# Editing a minibinder against an AsnC family regulator

The target was an AsnC family transcriptional regulator from Micrococcales, and the sequence used may be just one of its domains.

Target sequence: MLNSDAIREPHPESKPIRFDEADLVILRELSQDARVPNNILAQRAGLAPSTCLNRVRTLREAGVIRGFHADLDLSSLGLDVAAMISIRVHSQARKKMLELARTLRDLPETLNVFVLGGEYDLLLHVVCGSTADLRKFVEKQLGGNPAFINTQTTLIFEHLQPAAKSRSISH

Starting binder, 84 residues: SAQARARRLLEKMLRIYKQVLKLVHPDEKEVARELRRAIRSVEKALAKKKVPRSVLVVAVQFDMDGYYKVEPYPLDLGISPADQ

Here is the predicted structure of the unmutated complex.
Amino acid sequence: MLNSDAIREPHPESKPIRFDEADLVILRELSQDARVPNNILAQRAGLAPSTCLNRVRTLREAGVIRGFHADLDLSSLGLDVAAMISIRVHSQARKKMLELARTLRDLPETLNVFVLGGEYDLLLHVVCGSTADLRKFVEKQLGGNPAFINTQTTLIFEHLQPAAKSRSISH
Amino acid sequence: SAQARARRLLEKMLRIYKQVLKLVHPDEKEVARELRRAIRSVEKALAKKKVPRSVLVVAVQFDMDGYYKVEPYPLDLGISPADQ
């Protein structure tokens, strides 16, 4: 080993968060039902209600809980056609990859954008009201953009999501 | 139930196939043929009292220029004999 012991410590500038059992219960419960009353959440976490409230606030402030949102059935809203779009970006435009990704993220049809390290550079998850609308979206937003070499749009017929995304949260 | 989930999936596939068929260029005759074959396969499956375990379907893709590509395959709907 080196006489100058290499330090391999976590960087303290980001407030490191150590989760105790109560924190894990809170995260698991809220990920399944964010509308659970605080007194019930506290009971399940083994905390006084005021302590539970402060723990949730701390988890929010630390960015562990990024927000609370309704999980909507988009088909019920007329958005019945979904697709994954693989995008290959021109090599000269790659220095602007994050700018391109953010522009795509902000389009109304976009559900997710992923910056990839493979054959394609971006993977775009979109939802539209019809296949015709999807085709127009691709033609207008992607086909007219000189930064994109080509795209491949794959229609999604089924999207399965677990009831709680935090099921892997464990002790 | 497994039968109900399979029916909903096939019904959605059918709606989308019919929409895509309207958008296929006249020059894409093989794409149109495969779409019509898949539509008939799904309609036949939906007409049965119980959806069969395997149904011929197609994956659907298109490029930036709007040309379609379809790839037929048998879809296992995951219906066991015990679920019938």

The site combined an exposed strand, running through target T153 and L155, with a helix bearing T131, A132 and R135. Target F157 and D80 lay to one side. The binder's first strand paired with the target strand through V60 and F62, while its first helix gathered L9, M13, I16 and Y17 around F157.

All structures and binding outcomes here were estimated by computation, and none was measured.

## Trial 1: L23P

Binder L23, in the first helix, rested against target T131 and A132 and hydrogen-bonded to R135 through its backbone. The predicted effect of L23P on binding was neutral, so the starting design remained the current lead. Proline made no lasting contact, though binder Y68 settled against R135. Either leucine contributed little or Y68 compensated.

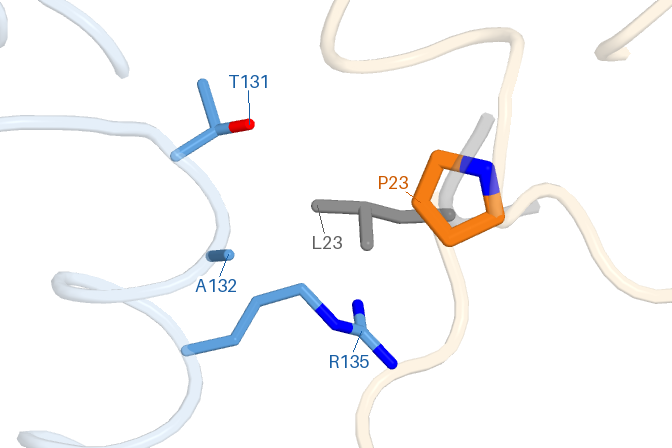
L23P near target T131, A132 and R135, with the old side chain gray, the new one orange and target residues blue. Each close-up shows one of several predicted models, with close polar atoms joined by dashes; the text follows the consensus of the predictions, so the two can differ.

## Trial 2: L23E

The same leucine, beside target T131, A132 and R135, became glutamate. Judged against the current lead, the predicted effect was an improvement, and L23E was carried forward. E23 hydrogen-bonded to T131 and the A132 backbone and lay against R135. A carboxylate probably suited this polar, positively charged spot better than a hydrocarbon. Binder Y68 again met R135, but had also done so in trial 1 without a net gain.

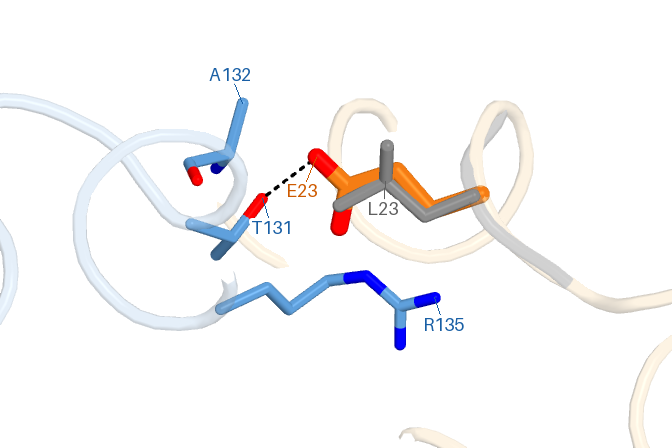
L23E beside target T131, A132 and R135.

## Trial 3: Y17H and Q19H

In the binder's first helix, Y17 touched target F157, and Q19 hydrogen-bonded to the side chain and backbone of T131. With Y17H and Q19H, the binder was predicted to bind less avidly, and both were dropped. H17 lost contact and H19 only grazed T131. Binder L9, I16 and V60 also left F157, although V57 reached it. The thinner hydrophobic cover and lost hydrogen bonds could both have mattered.

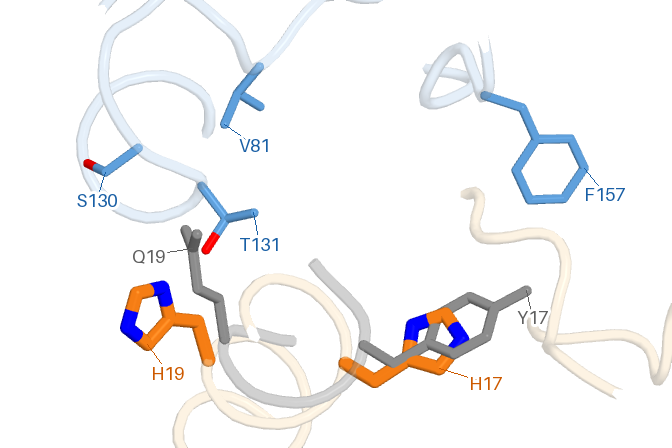
Q19H and Y17H with target V81, S130, T131 and F157.

## Trial 4: E23R and Y68H

Binder E23 bonded to target T131 and A132, while Y68, on the second strand, leaned against R135. Under E23R and Y68H, the modelled interaction was strongly disfavoured, and the current lead stood. R23 touched only R135. H68 hydrogen-bonded to that arginine, but the backbone bond from binder G66 disappeared. Placing positive charge beside R135 plausibly hurt, though neither edit was tested alone.

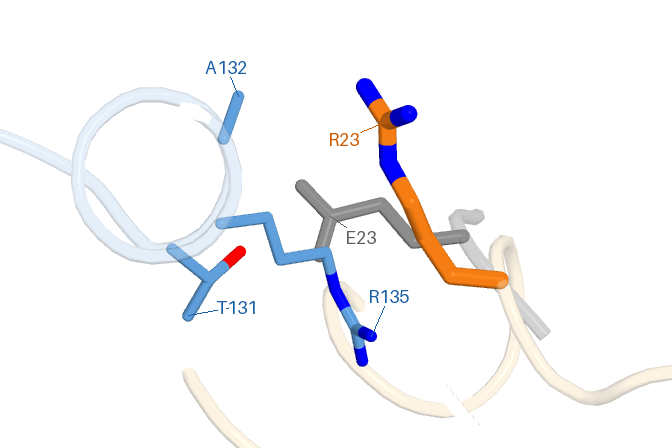
E23R beside target T131, A132 and R135.

## Trial 5: K12E and Q61M

Binder K12, in the first helix, touched target D80. Q61, on the pairing strand, lay across Q152 and T154 and hydrogen-bonded to the latter. The computed effect of K12E and Q61M was neutral, and neither was kept. E12 met F157 instead, and M61 retained its neighbours without the hydrogen bond. Binder R15 traded its D80 salt bridge for a bond to that residue's backbone. New contacts from binder L9 to E158 and I16 to L155 may have offset the losses.

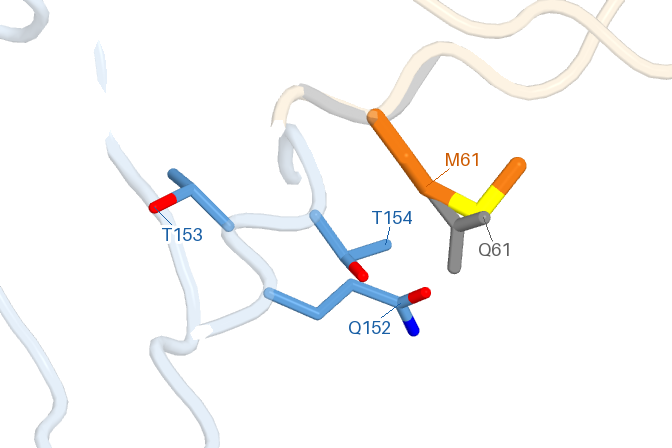
Q61M over target Q152, T153 and T154.

## Trial 6: R15L and E23Q

Binder R15 formed a salt bridge with target D80, and E23 bonded to T131 and A132. Relative to the current lead, R15L with E23Q reduced predicted binding, and the pair was discarded. L15 found no partner, and binder K12 also left D80. Q23 kept the T131 bond but lost A132. Each edit removed a charge near an opposite charge on the target, so either could have been responsible.

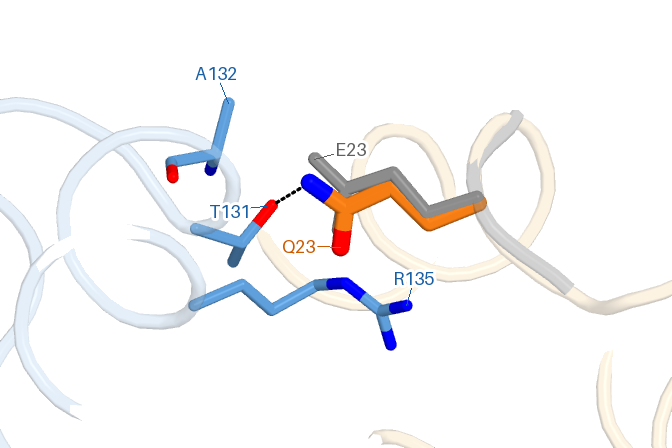
E23Q beside target T131, A132 and R135.

## Trial 7: I16K and M64F

Binder I16 sat against target F157, and M64, in the loop between strands, touched G143, N150 and T151. With I16K and M64F, the binder was expected to bind far less avidly, and neither edit survived. Yet K16 gained a salt bridge to D80, and F64 additionally reached L142 and F148. These contacts did not explain the outcome. Partly burying a lysine or crowding the loop with a rigid ring may have been costly.

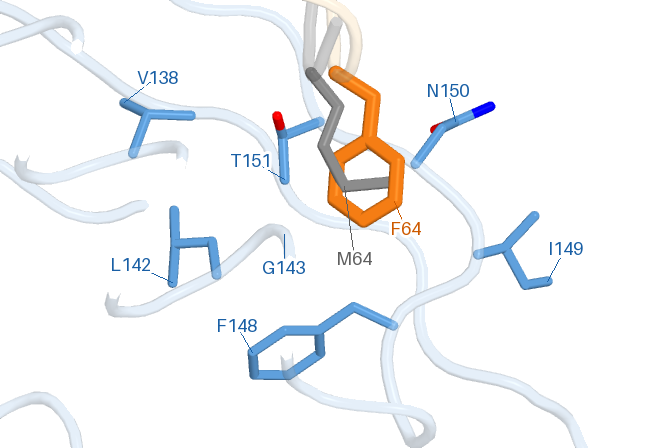
M64F among target V138, L142, G143, F148, N150 and T151.

## Trial 8: M13W and I16K

Binder M13 and I16 both touched target F157 from the first helix. Under M13W and I16K, the predicted interaction was disfavoured, leaving the current lead unchanged. W13 bonded to the F157 backbone and reached E158, while K16 stayed against F157. However, binder L9 slipped off F157, and K12 and R15 lost D80. Both variants containing I16K fared worse, which cast suspicion on the lysine without isolating it.

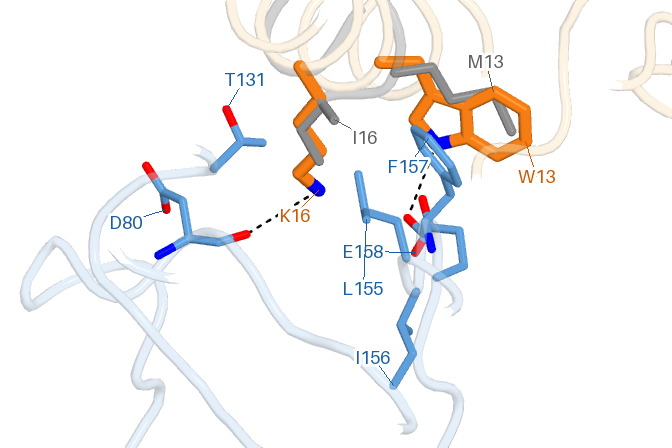
I16K and M13W near target D80, L155, F157 and E158.

## Trial 9: E23M

Methionine replaced binder E23, the hydrogen-bonding partner of target T131 and A132. The predicted effect on binding was negative, so glutamate stayed. M23 still touched both residues but bonded to neither, and both it and binder Y68 were out of contact with R135. A long side chain apparently could not substitute for the carboxylate.

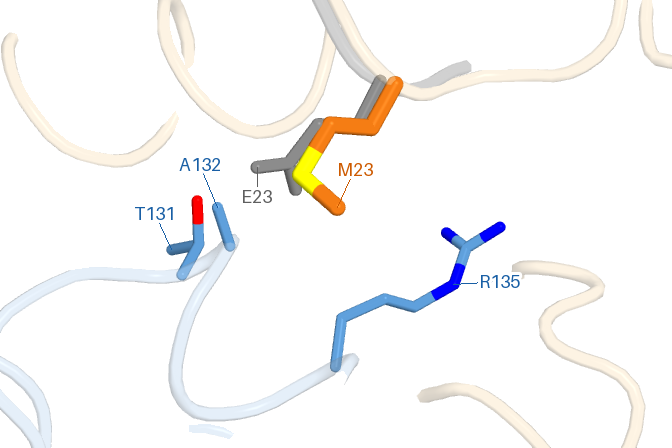
E23M beside target T131, A132 and R135.

## Trial 10: H25Y

Binder H25, in the loop after the first helix, had no regular partner on the target. Compared with the current lead, H25Y was computed to be neutral and was not adopted. Y25 hydrogen-bonded to target R135, but an exposed bond competes with water and may have added little.

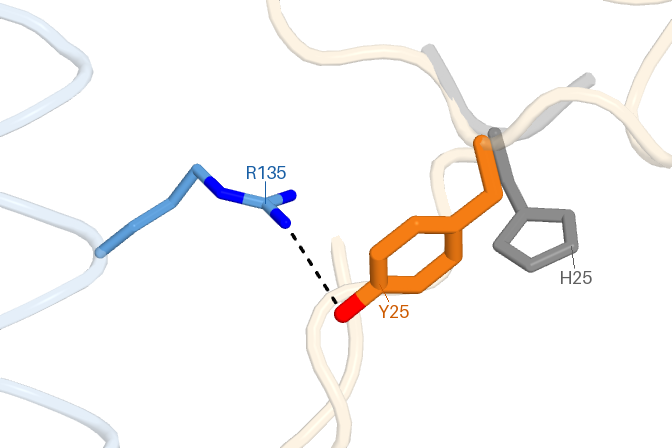
H25Y near target R135.

## Trial 11: I16L

Binder I16, next to target F157, became its isomer leucine. With I16L, the binder was predicted to bind much as before, and isoleucine was retained. L16 kept F157 and added V81, while binder V60 lost F157 and L9 gained E158. Similar size and hydrophobicity probably made the swap tolerable.

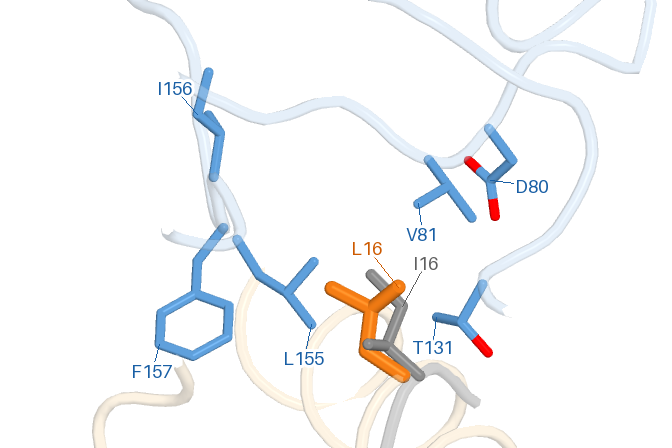
I16L near target D80, V81, L155 and F157.

## Trial 12: E23V

Binder E23, lying against target T131, A132 and R135, was shortened to valine. Under E23V, the modelled interaction was strongly disfavoured, and the edit was rejected. V23 merely brushed R135 and made no hydrogen bonds. Losing the carboxylate likely mattered, but proline had also lacked contacts and had matched leucine, so contacts alone did not explain the size of this drop.

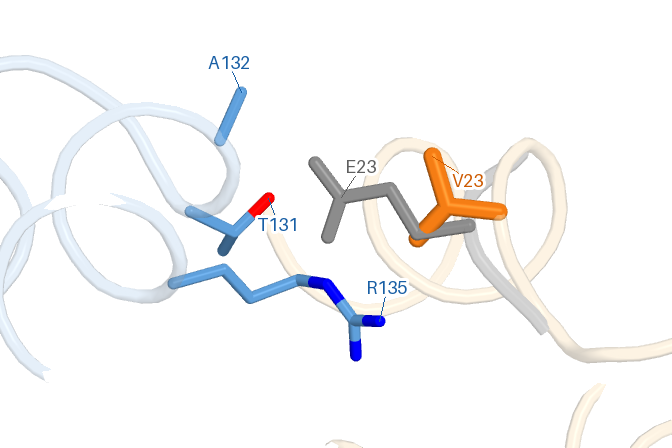
E23V beside target T131, A132 and R135.

## Trial 13: A2P and E71T

Neither binder A2, at the start of the first helix, nor E71, on the second strand, engaged the target. The predicted effect of A2P and E71T was positive, and both entered the current lead. The new residues made no contact either, leaving the gain unexplained. Proline is often comfortable at helix starts and threonine in strands, so an effect on the fold was possible.

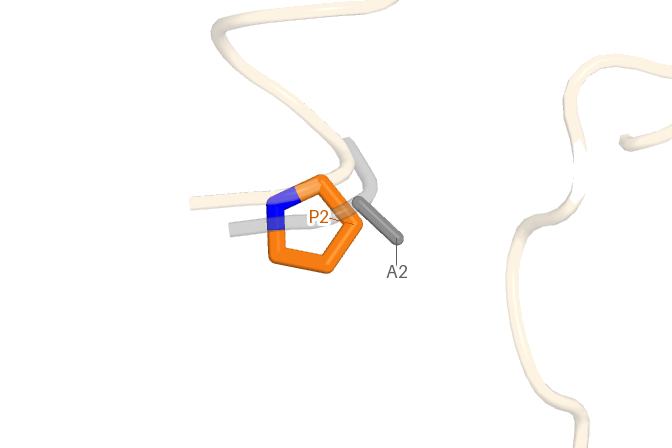
A2P, with no target residue close enough to draw.

## Trial 14: R37K

Binder R37, in the second helix, lay away from the interface. Against the current lead, the predicted effect of R37K was neutral, and it was not kept. Lysine preserved the charge and likewise made no contact, so the target probably saw little difference.

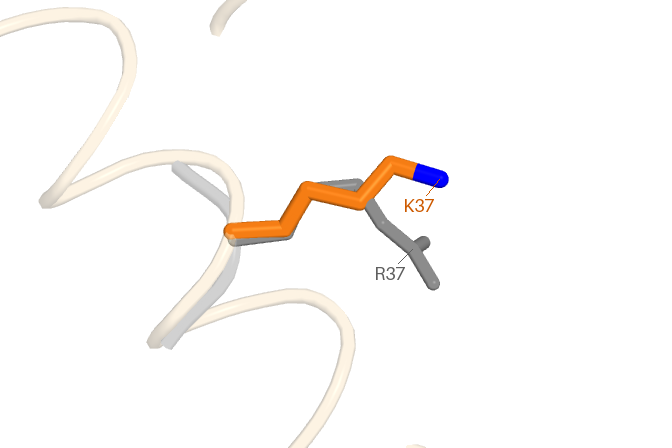
R37K, with no target residue within drawing range.

## Trial 15: R37K and R53Q

R37K returned alongside R53Q, which altered another binder arginine clear of the target, this one in a loop. With both, the binder was expected to bind about as before, and the current lead stood. Neither replacement reached the target, suggesting that the charge at binder position 53 mattered little.

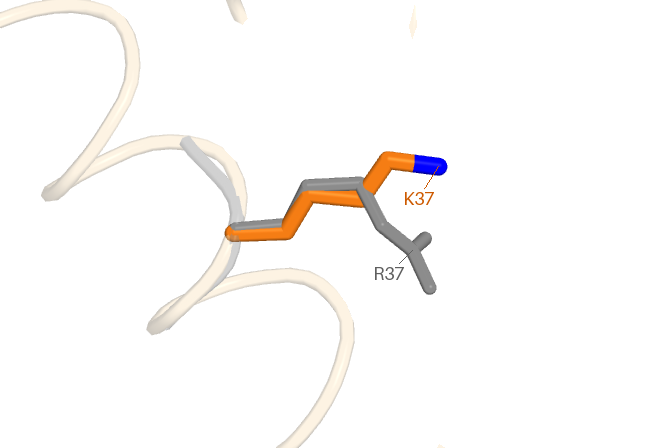
R37K, shown without any nearby target residues.

## Trial 16: K22P and E28Q

Binder K22, late in the first helix, and E28, in the following loop, had no stable target contacts. Under K22P and E28Q, the predicted interaction was favoured, and both were kept. Neither new residue touched the target, and binder Q19 lost its bond to the T131 side chain, so the contacts did not account for the gain. Proline may have reshaped the helix end beside E23, but its effect was not separated from that of E28Q.

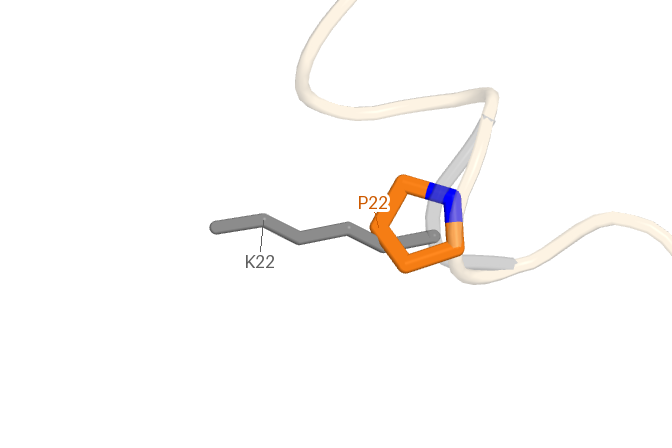
K22P, with no target residue near enough to show.

## The final design

The best design carried A2P, K22P, L23E, E28Q and E71T. It was predicted to bind far better than the start, with a confidently modelled interface in which binder E23 also formed a salt bridge with target R135.

Final sequence: SPQARARRLLEKMLRIYKQVLPEVHPDQKEVARELRRAIRSVEKALAKKKVPRSVLVVAVQFDMDGYYKVTPYPLDLGISPADQ

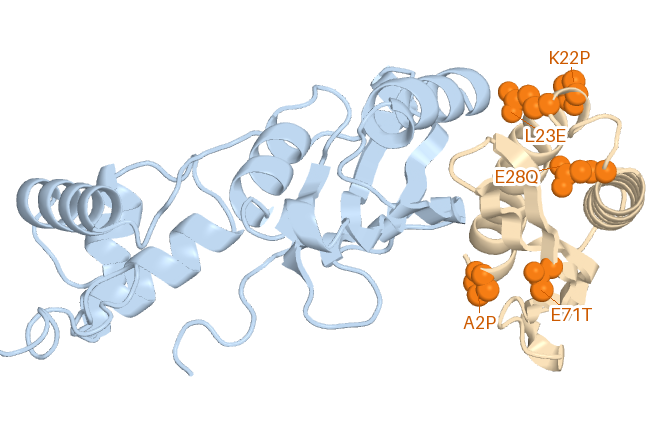
The final complex, with the target pale blue, the binder pale orange and side chains differing from the start as orange spheres.

## What this target wants

The predictions favoured glutamate at binder position 23, hydrogen-bonding to target T131 and A132 beside R135. Leucine, methionine and valine all did less well there.

The favoured designs also kept strand pairing through binder V60 and F62, with the F62 ring against target L134, R135 and V138. Hydrophobic side chains at binder positions 9, 13, 16 and 17 surrounded F157, with isoleucine or leucine acceptable at 16. Binder R15 paired with D80, Q19 bonded to T131, M64 lay against G143, N150 and T151, and G66 and Y68 met R135. Most of these were never tested singly.

On evidence from paired edits only, the predictions argued against lysine at binder position 16, histidines at 17 and 19, arginine at 23, leucine at 15 and bulky aromatics at 13 or 64. They did not reliably reward extra contacts, and they did favour some edits that never touched the target.